# A nanobody on the helical face of a Planctomycetales HPr domain

## The chemical problem

The target was an HPr domain-containing protein from Planctomycetales, and the binder a nanobody. The site lay mostly on helices, with loops at its edge. It offered small greasy patches (Ala28, Val79, Val83, Ile87) set among charges of both signs: Arg31 and Lys86 beside Glu35, Glu82, Asp76 and Asp94. A binder had to cover the nonpolar patches without burying a charge unpaired or setting like charges together. Structures and binding effects alike were computed with a model that judges interfaces; none was measured.

Numbering runs sequentially along each chain as shown, not by an antibody scheme.

Target sequence: METGNQPKATRAVEVKNPQGLHLRPGEAFARTASEFKSTIEVISGDRRVDGKSLLDIATLGASQGTQLEIEAHGPDAEVAVEVLAKIVETTSVDELTKEP

Starting nanobody: EVQLVESGGGLVEAGGSLRLSCVASGLGLRFPVTAWFRQVPGQEREFVSHIRYSGANTYYADSVKGRFTISRDNAKNAMYLQMNELKPDDTAVYYCAARIYVVTRYSSPDDYEFWGQGTQVTVSS

## CDR1 and the middle of CDR3

The first variant carried p.Pro32Phe, in CDR1 of the nanobody. The starting design had no reliably predicted placement on the target, so no contacts could be assigned to Pro32. Predicted affinity for the target after p.Pro32Phe was reduced, and the starting design stayed the parent. Phe32 had no dependable placement either, so the contacts did not explain the result.

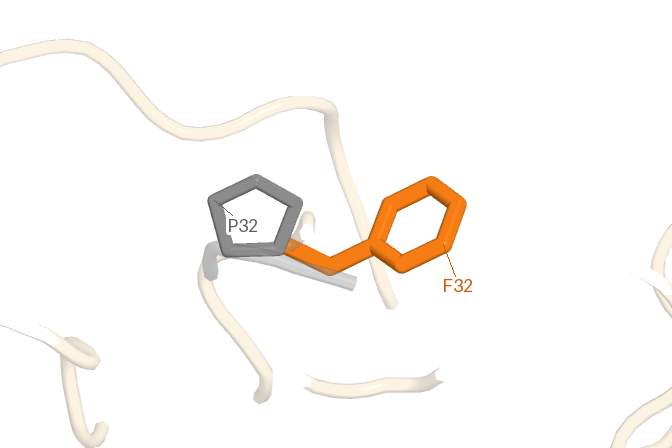
Close-up of p.Pro32Phe, with the old binder laid onto the new pose, the old side chain gray and the new one orange; target residues would be blue, but none is close enough to be drawn. In every panel, a dashed line is a polar contact in that particular model; the text follows the consensus of the predictions, so the two can differ.

The next substitution, p.Leu29Val, also fell in CDR1. Leu29 likewise had no assignable contacts in the starting design. Against the target, p.Leu29Val was predicted to make for a far better binder, and it was carried forward. The complex now had a usable predicted pose, although Val29 itself held no lasting contact with the target. The benefit therefore could not be traced to a contact of its own.

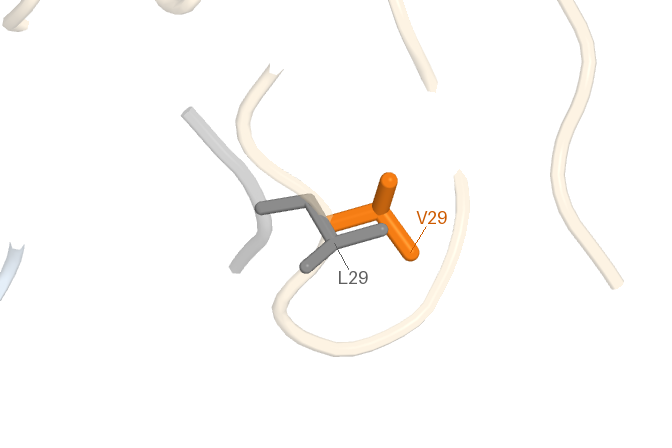
Close-up of p.Leu29Val; no target residue is close enough to be drawn.

In CDR3, p.Tyr101Lys replaced an aromatic residue that lay against the target's Ala28 and Ile87. Set against the parent, the variant was found far inferior in predicted binding, and Tyr101 was kept. No trustworthy pose remained from which to read contacts for Lys101. Losing the large aromatic surface over two nonpolar residues may have contributed.

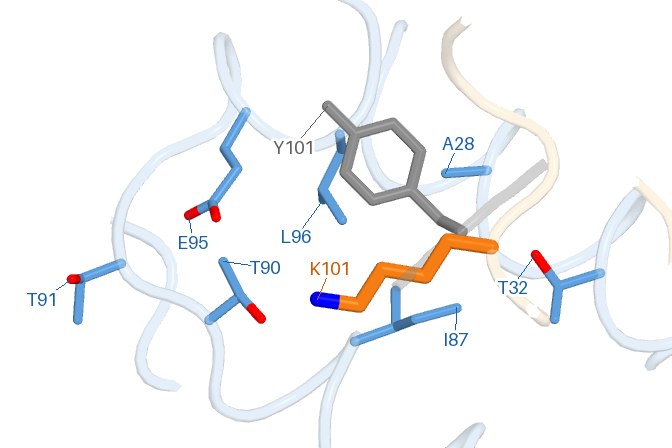
Close-up of p.Tyr101Lys with the target's Ala28, Thr32, Ile87, Thr90, Thr91, Glu95 and Leu96.

The variant p.Gly28Leu changed a CDR1 residue that only grazed the target's Glu82. With p.Gly28Leu in place, the binder was expected to underperform the parent by a wide margin, so Gly28 stayed. The predicted placement became unreliable. A likely reason is size: leucine adds a bulky nonpolar side chain where glycine has none, close to a charged residue.

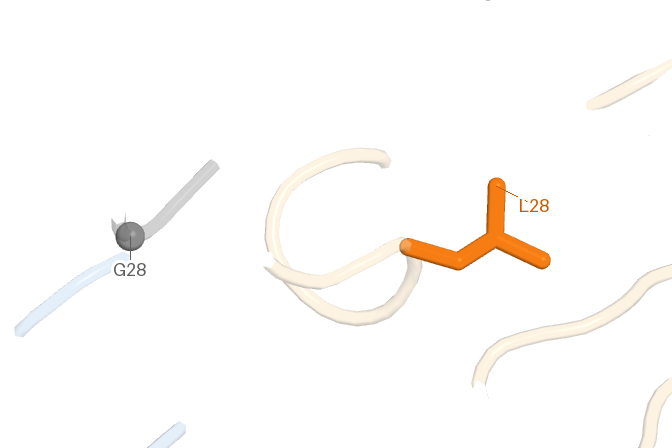
Close-up of p.Gly28Leu, with the variant laid onto the earlier design's pose; no target residue is close enough to be drawn.

One position earlier, p.Leu27Trp replaced a CDR1 side chain that had no lasting contact with the target in the parent. The modelled effect of p.Leu27Trp on binding, judged against the parent, was a large reduction, and the substitution was dropped. The model no longer settled on a pose. The much greater bulk of tryptophan may have been hard to accommodate, though no contact showed this directly.

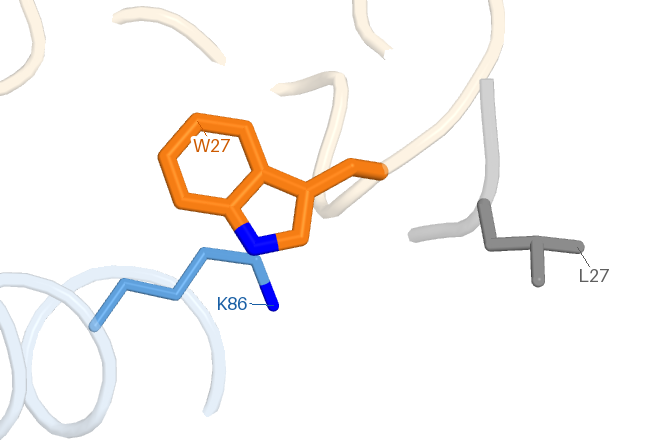
Close-up of p.Leu27Trp with the target's Lys86.

The variant p.Arg30Pro changed a CDR1 residue that rested against the target's Val79. Predicted affinity after p.Arg30Pro was improved, and the substitution joined Val29 in the parent. Pro30 still lay on Val79. Nearby, Leu27 now met Lys86, and Val29 reached Val79 and Glu82. A compact nonpolar ring probably suited Val79 better than a long charged side chain.

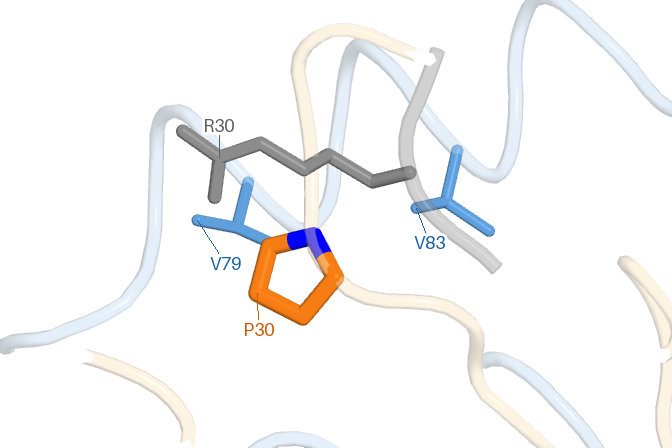
Close-up of p.Arg30Pro with the target's Val79 and Val83.

## The Glu35 corner and the flanks of CDR3

In CDR2, p.Ser54His replaced a residue that held the target's Glu35 through a backbone hydrogen bond, a side-chain hydrogen bond and close packing. Against the target, p.Ser54His was predicted to make for a much worse binder, and Ser54 remained. His54 turned to Lys37 and hydrogen-bonded to Asp76 instead. The binder's Tyr53 lost its contact with Glu35, while Val102 gained one. The new contacts probably did not repay the lost hydrogen bonds to Glu35.

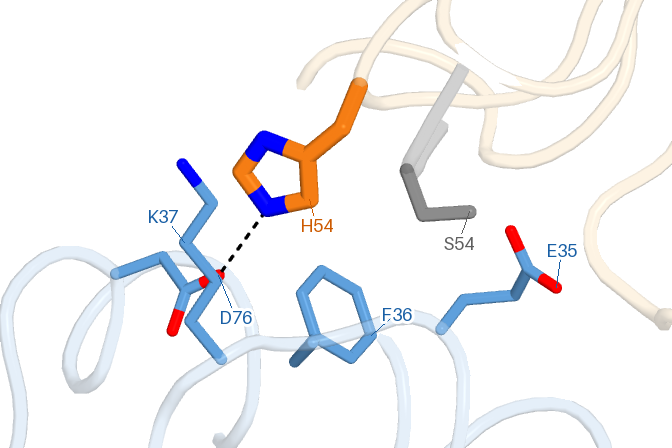
Close-up of p.Ser54His with the target's Glu35, Phe36, Lys37 and Asp76.

Toward the end of CDR3, p.Arg105Tyr replaced a residue that leaned on the target's Pro100. Set against the parent, the variant came out far inferior in modelled binding, and Arg105 was retained. Tyr105 kept no lasting contact. The binder's Tyr101 moved onto Val93 and lost its side-chain hydrogen bond to the backbone of Glu95. Those losses plausibly outweighed the single gain.

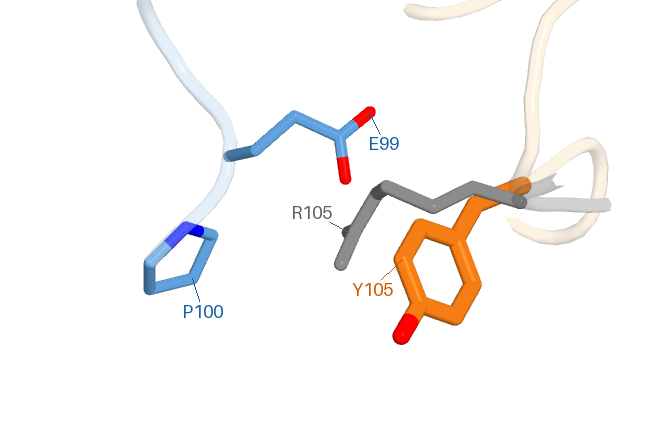
Close-up of p.Arg105Tyr with the target's Glu99 and Pro100.

The variant p.Pro32Asn returned to CDR1, where the binder's Pro32 sat against the target's Thr32 and Val83. With p.Pro32Asn in place, the binder was predicted to underperform the parent badly, and Pro32 stayed. The pose was lost. Asparagine is polar, so it probably made a poorer partner for Val83 than proline's nonpolar ring.

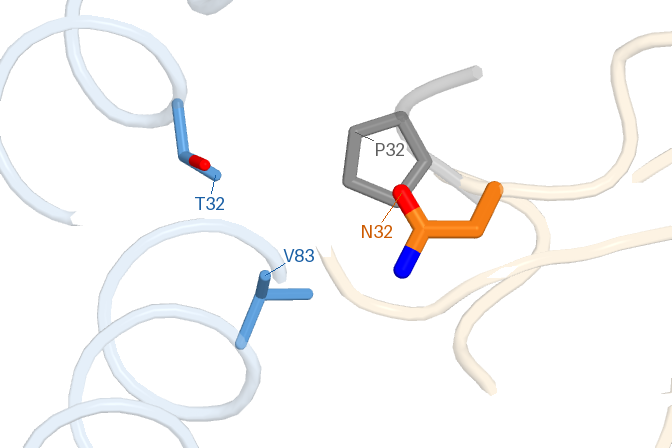
Close-up of p.Pro32Asn with the target's Thr32 and Val83.

In CDR3, p.Val102Phe replaced a residue packed against the target's Arg31 and Thr32, with a backbone hydrogen bond to Thr32. The computed effect of p.Val102Phe on binding, judged against the parent, was a large reduction, and it was not kept. No dependable contacts survived. Phenylalanine was probably too large for the space valine had filled.

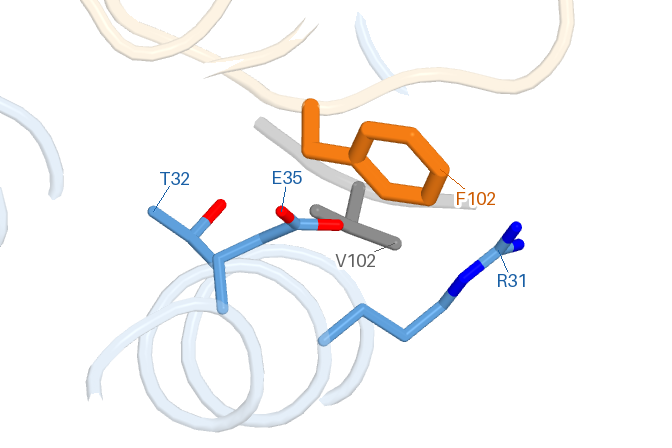
Close-up of p.Val102Phe with the target's Arg31, Thr32 and Glu35.

## Around Val79, Glu35 and Arg31

The variant p.Pro30Trp changed the CDR1 proline that covered the target's Val79. Predicted affinity after p.Pro30Trp was greatly reduced, and Pro30 remained. Trp30 gave up Val79 and only brushed Val83, while the binder's Val102 picked up a contact with Glu35. The indole was nonpolar enough for this surface but probably too big for it.

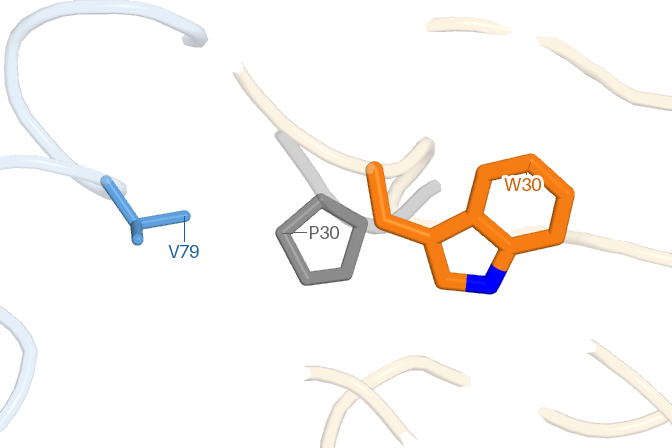
Close-up of p.Pro30Trp with the target's Val79.

In CDR2, p.Ser54Asp again altered the residue that bound the target's Glu35 through its backbone, its side chain and close packing. Against the target, p.Ser54Asp was expected to make for a far worse binder, and the parent was unchanged. The pose broke down. Aspartate would have brought a second negative charge up to Glu35, and repulsion is the likely reason.

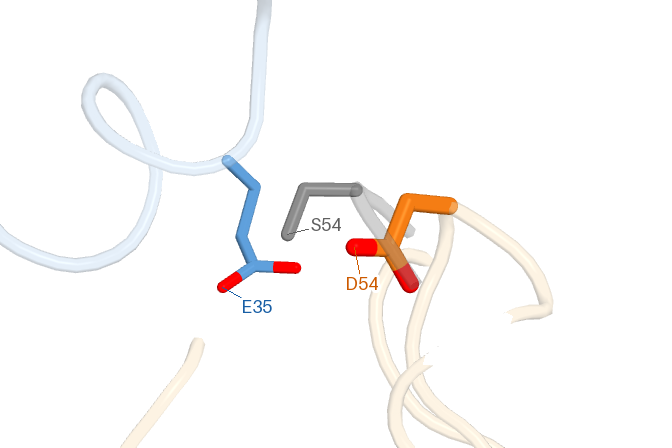
Close-up of p.Ser54Asp with the target's Glu35.

The variant p.Thr104Gly removed a CDR3 side chain that had only a marginal contact with the target's Arg31. Set against the parent, it was found far inferior in predicted binding, and Thr104 was kept. Gly104 made no lasting contact, yet the binder's Val102 gained Glu35, and Val103 gained Glu27 and Ala28. These contacts did not explain so large a loss; glycine's added flexibility may have loosened the loop.

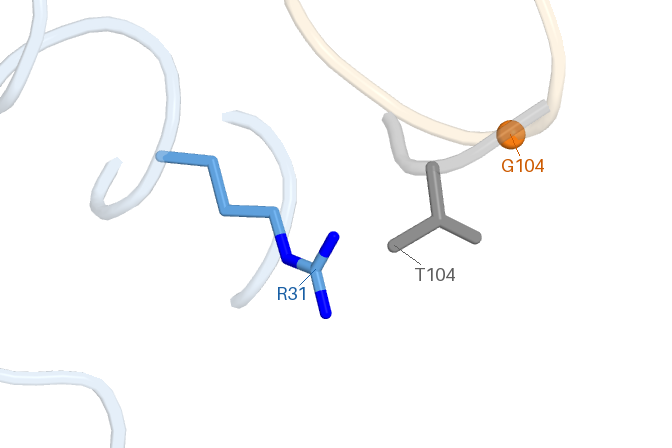
Close-up of p.Thr104Gly with the target's Arg31.

## CDR1 along the helix from Val79 to Lys86

With p.Leu27Ile, the substitution fell on the CDR1 residue that lay along the target's Lys86. With p.Leu27Ile in place, the binder appeared in the model to match the parent, so Leu27 was left as it was. Ile27 kept the contact with Lys86, and the binder's Arg105 gained a side-chain hydrogen bond to the backbone of Lys98. Leucine and isoleucine are alike in size and polarity, which probably explains the tie.

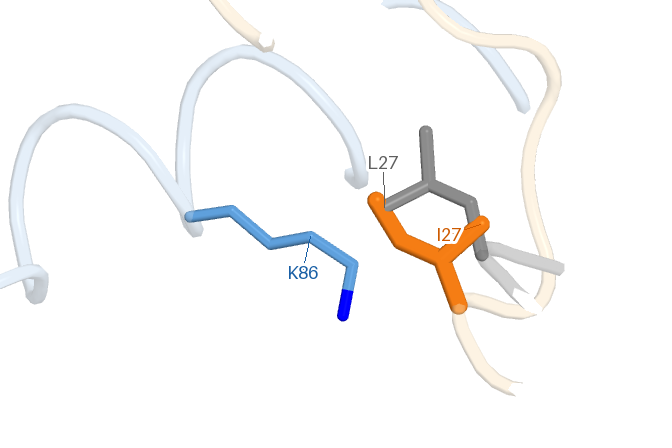
Close-up of p.Leu27Ile with the target's Lys86.

The variant p.Val29Glu changed a CDR1 residue that touched the target's Val79, Glu82 and Val83. The modelled effect of p.Val29Glu on binding, judged against the parent, was a reduction, and Val29 stayed. Glu29 still met Glu82 and Val83 but lost Val79, as did the neighbouring Pro30. The likely cause was a negative charge placed beside Glu82.

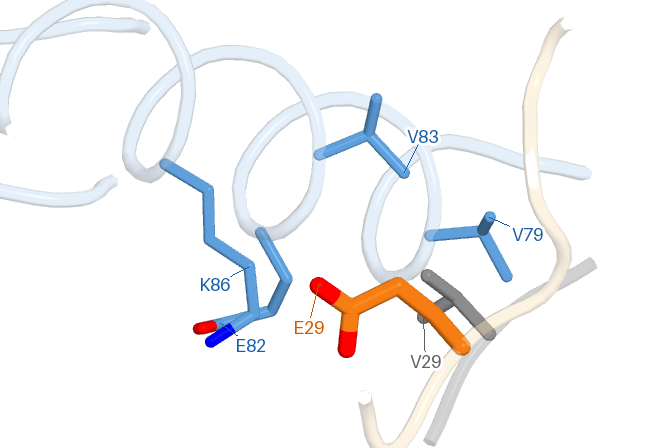
Close-up of p.Val29Glu with the target's Val79, Glu82, Val83 and Lys86.

Next, p.Pro32Tyr replaced the CDR1 proline seated on the target's Thr32 and Val83. Predicted affinity after p.Pro32Tyr was greatly reduced, and Pro32 was kept. No reliable placement remained. Tyrosine is far larger than proline, and probably could not fit as closely against the helix.

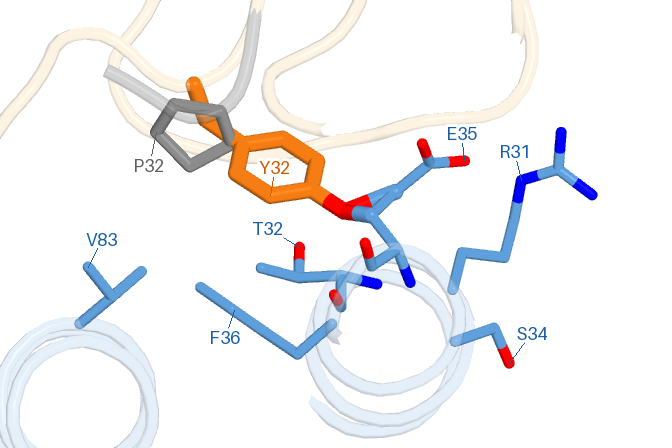
Close-up of p.Pro32Tyr with the target's Arg31, Thr32, Ser34, Glu35, Phe36 and Val83.

## CDR2 and CDR3 at the edges of the site

The variant p.Ser54Arg changed the CDR2 serine that held the target's Glu35 by hydrogen bonds and packing. Against the target, p.Ser54Arg was predicted to make for a worse binder, and the parent kept Ser54. Arg54 still lay against Glu35, but both hydrogen bonds were gone. The binder's Val102 gained Glu35, and its Arg105 came near the target's like-charged Arg24. Opposite charge at position 54 apparently did not make up for the lost hydrogen bonds.

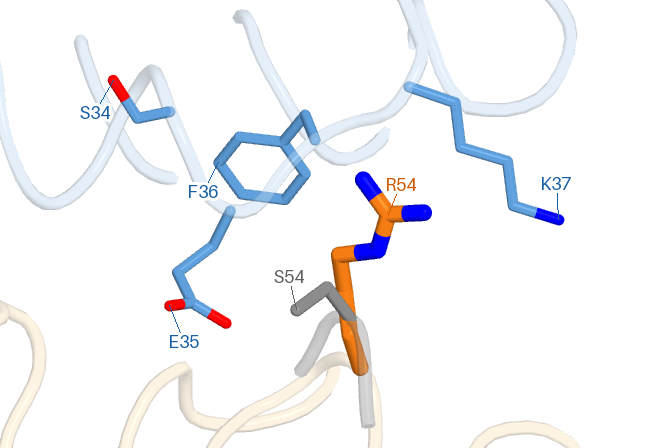
Close-up of p.Ser54Arg with the target's Ser34, Glu35, Phe36 and Lys37.

In CDR3, p.Tyr101Lys was introduced again, now into the parent carrying both Val29 and Pro30. Here Tyr101 covered the target's Ala28, Ile87 and Leu96, and its side chain hydrogen-bonded to the backbone of Glu95. Set against the parent, the variant was found superior in predicted binding, and Lys101 was carried forward. Lys101 still lay on Ala28 and Ile87 and formed a salt bridge with Asp94, while the binder's Arg99, Val103 and Arg105 all closed onto Leu96. Pairing opposite charges at Asp94 probably helped. The earlier, opposite verdict came in a parent without Pro30, so the value of this lysine depended on its surroundings.

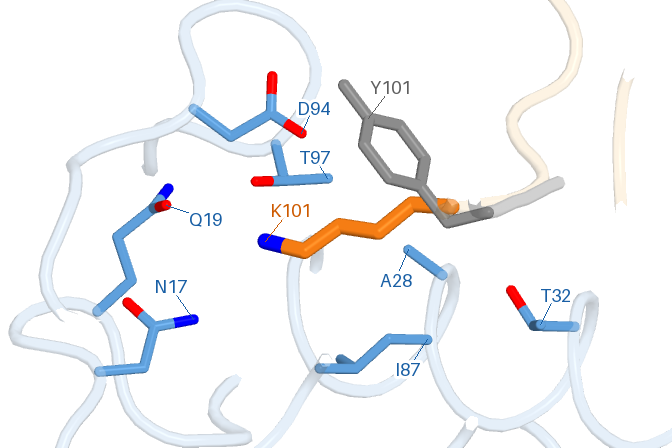
Close-up of p.Tyr101Lys with the target's Asn17, Gln19, Ala28, Thr32, Ile87, Asp94 and Thr97.

## The complete interface

The overall best design was the last parent, p.Leu29Val/p.Arg30Pro/p.Tyr101Lys, predicted to bind far better than the starting nanobody, and with a confident pose.

Final nanobody: EVQLVESGGGLVEAGGSLRLSCVASGLGVPFPVTAWFRQVPGQEREFVSHIRYSGANTYYADSVKGRFTISRDNAKNAMYLQMNELKPDDTAVYYCAARIKVVTRYSSPDDYEFWGQGTQVTVSS

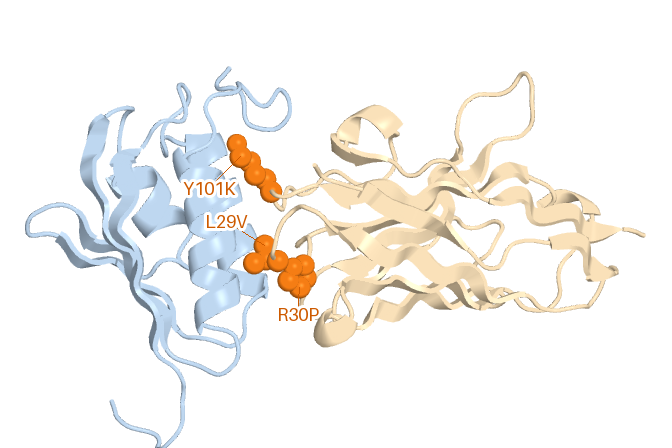
The whole final complex, with the target in pale blue, the binder in pale orange and the side chains that differ from the start as orange spheres.

## What this target wants from a binder

Along the target's Val79, Val83 and Lys86, the predictions favored compact, nonpolar CDR1 residues. Proline did best at binder positions 30 and 32. Valine was preferred at 29, where glutamate met Glu82. Leucine and isoleucine were equivalent at 27, while tryptophan did badly there in an earlier parent. Glycine was favored over leucine at 28.

At the target's Glu35, they favored a small hydroxyl residue: Ser54 outranked histidine, aspartate and arginine, so neither charge was a substitute for its hydrogen bonds. The binder's Arg52 also formed a salt bridge with Glu35, and Tyr53 covered Glu35, Phe36 and Val79, but neither was varied.

In CDR3, Val102 was favored over phenylalanine against Arg31 and Thr32. Thr104 and Arg105 were best left alone, though the reason at 104 was unclear. Near Asp94 a positive charge was favored: Lys101 paired with it, as did the untested Arg99. That lysine helped only once Pro30 was present, so it should be judged together with CDR1. The binder's Glu113 sat close to Asp94 with the same charge, a possible weak spot that was never varied.

In short, the predictions favored small nonpolar side chains on the helix, serine at Glu35 and positive charge at Asp94. They disfavored bulky aromatics at positions 27, 30, 32 and 102, and negative charge beside Glu35 or Glu82.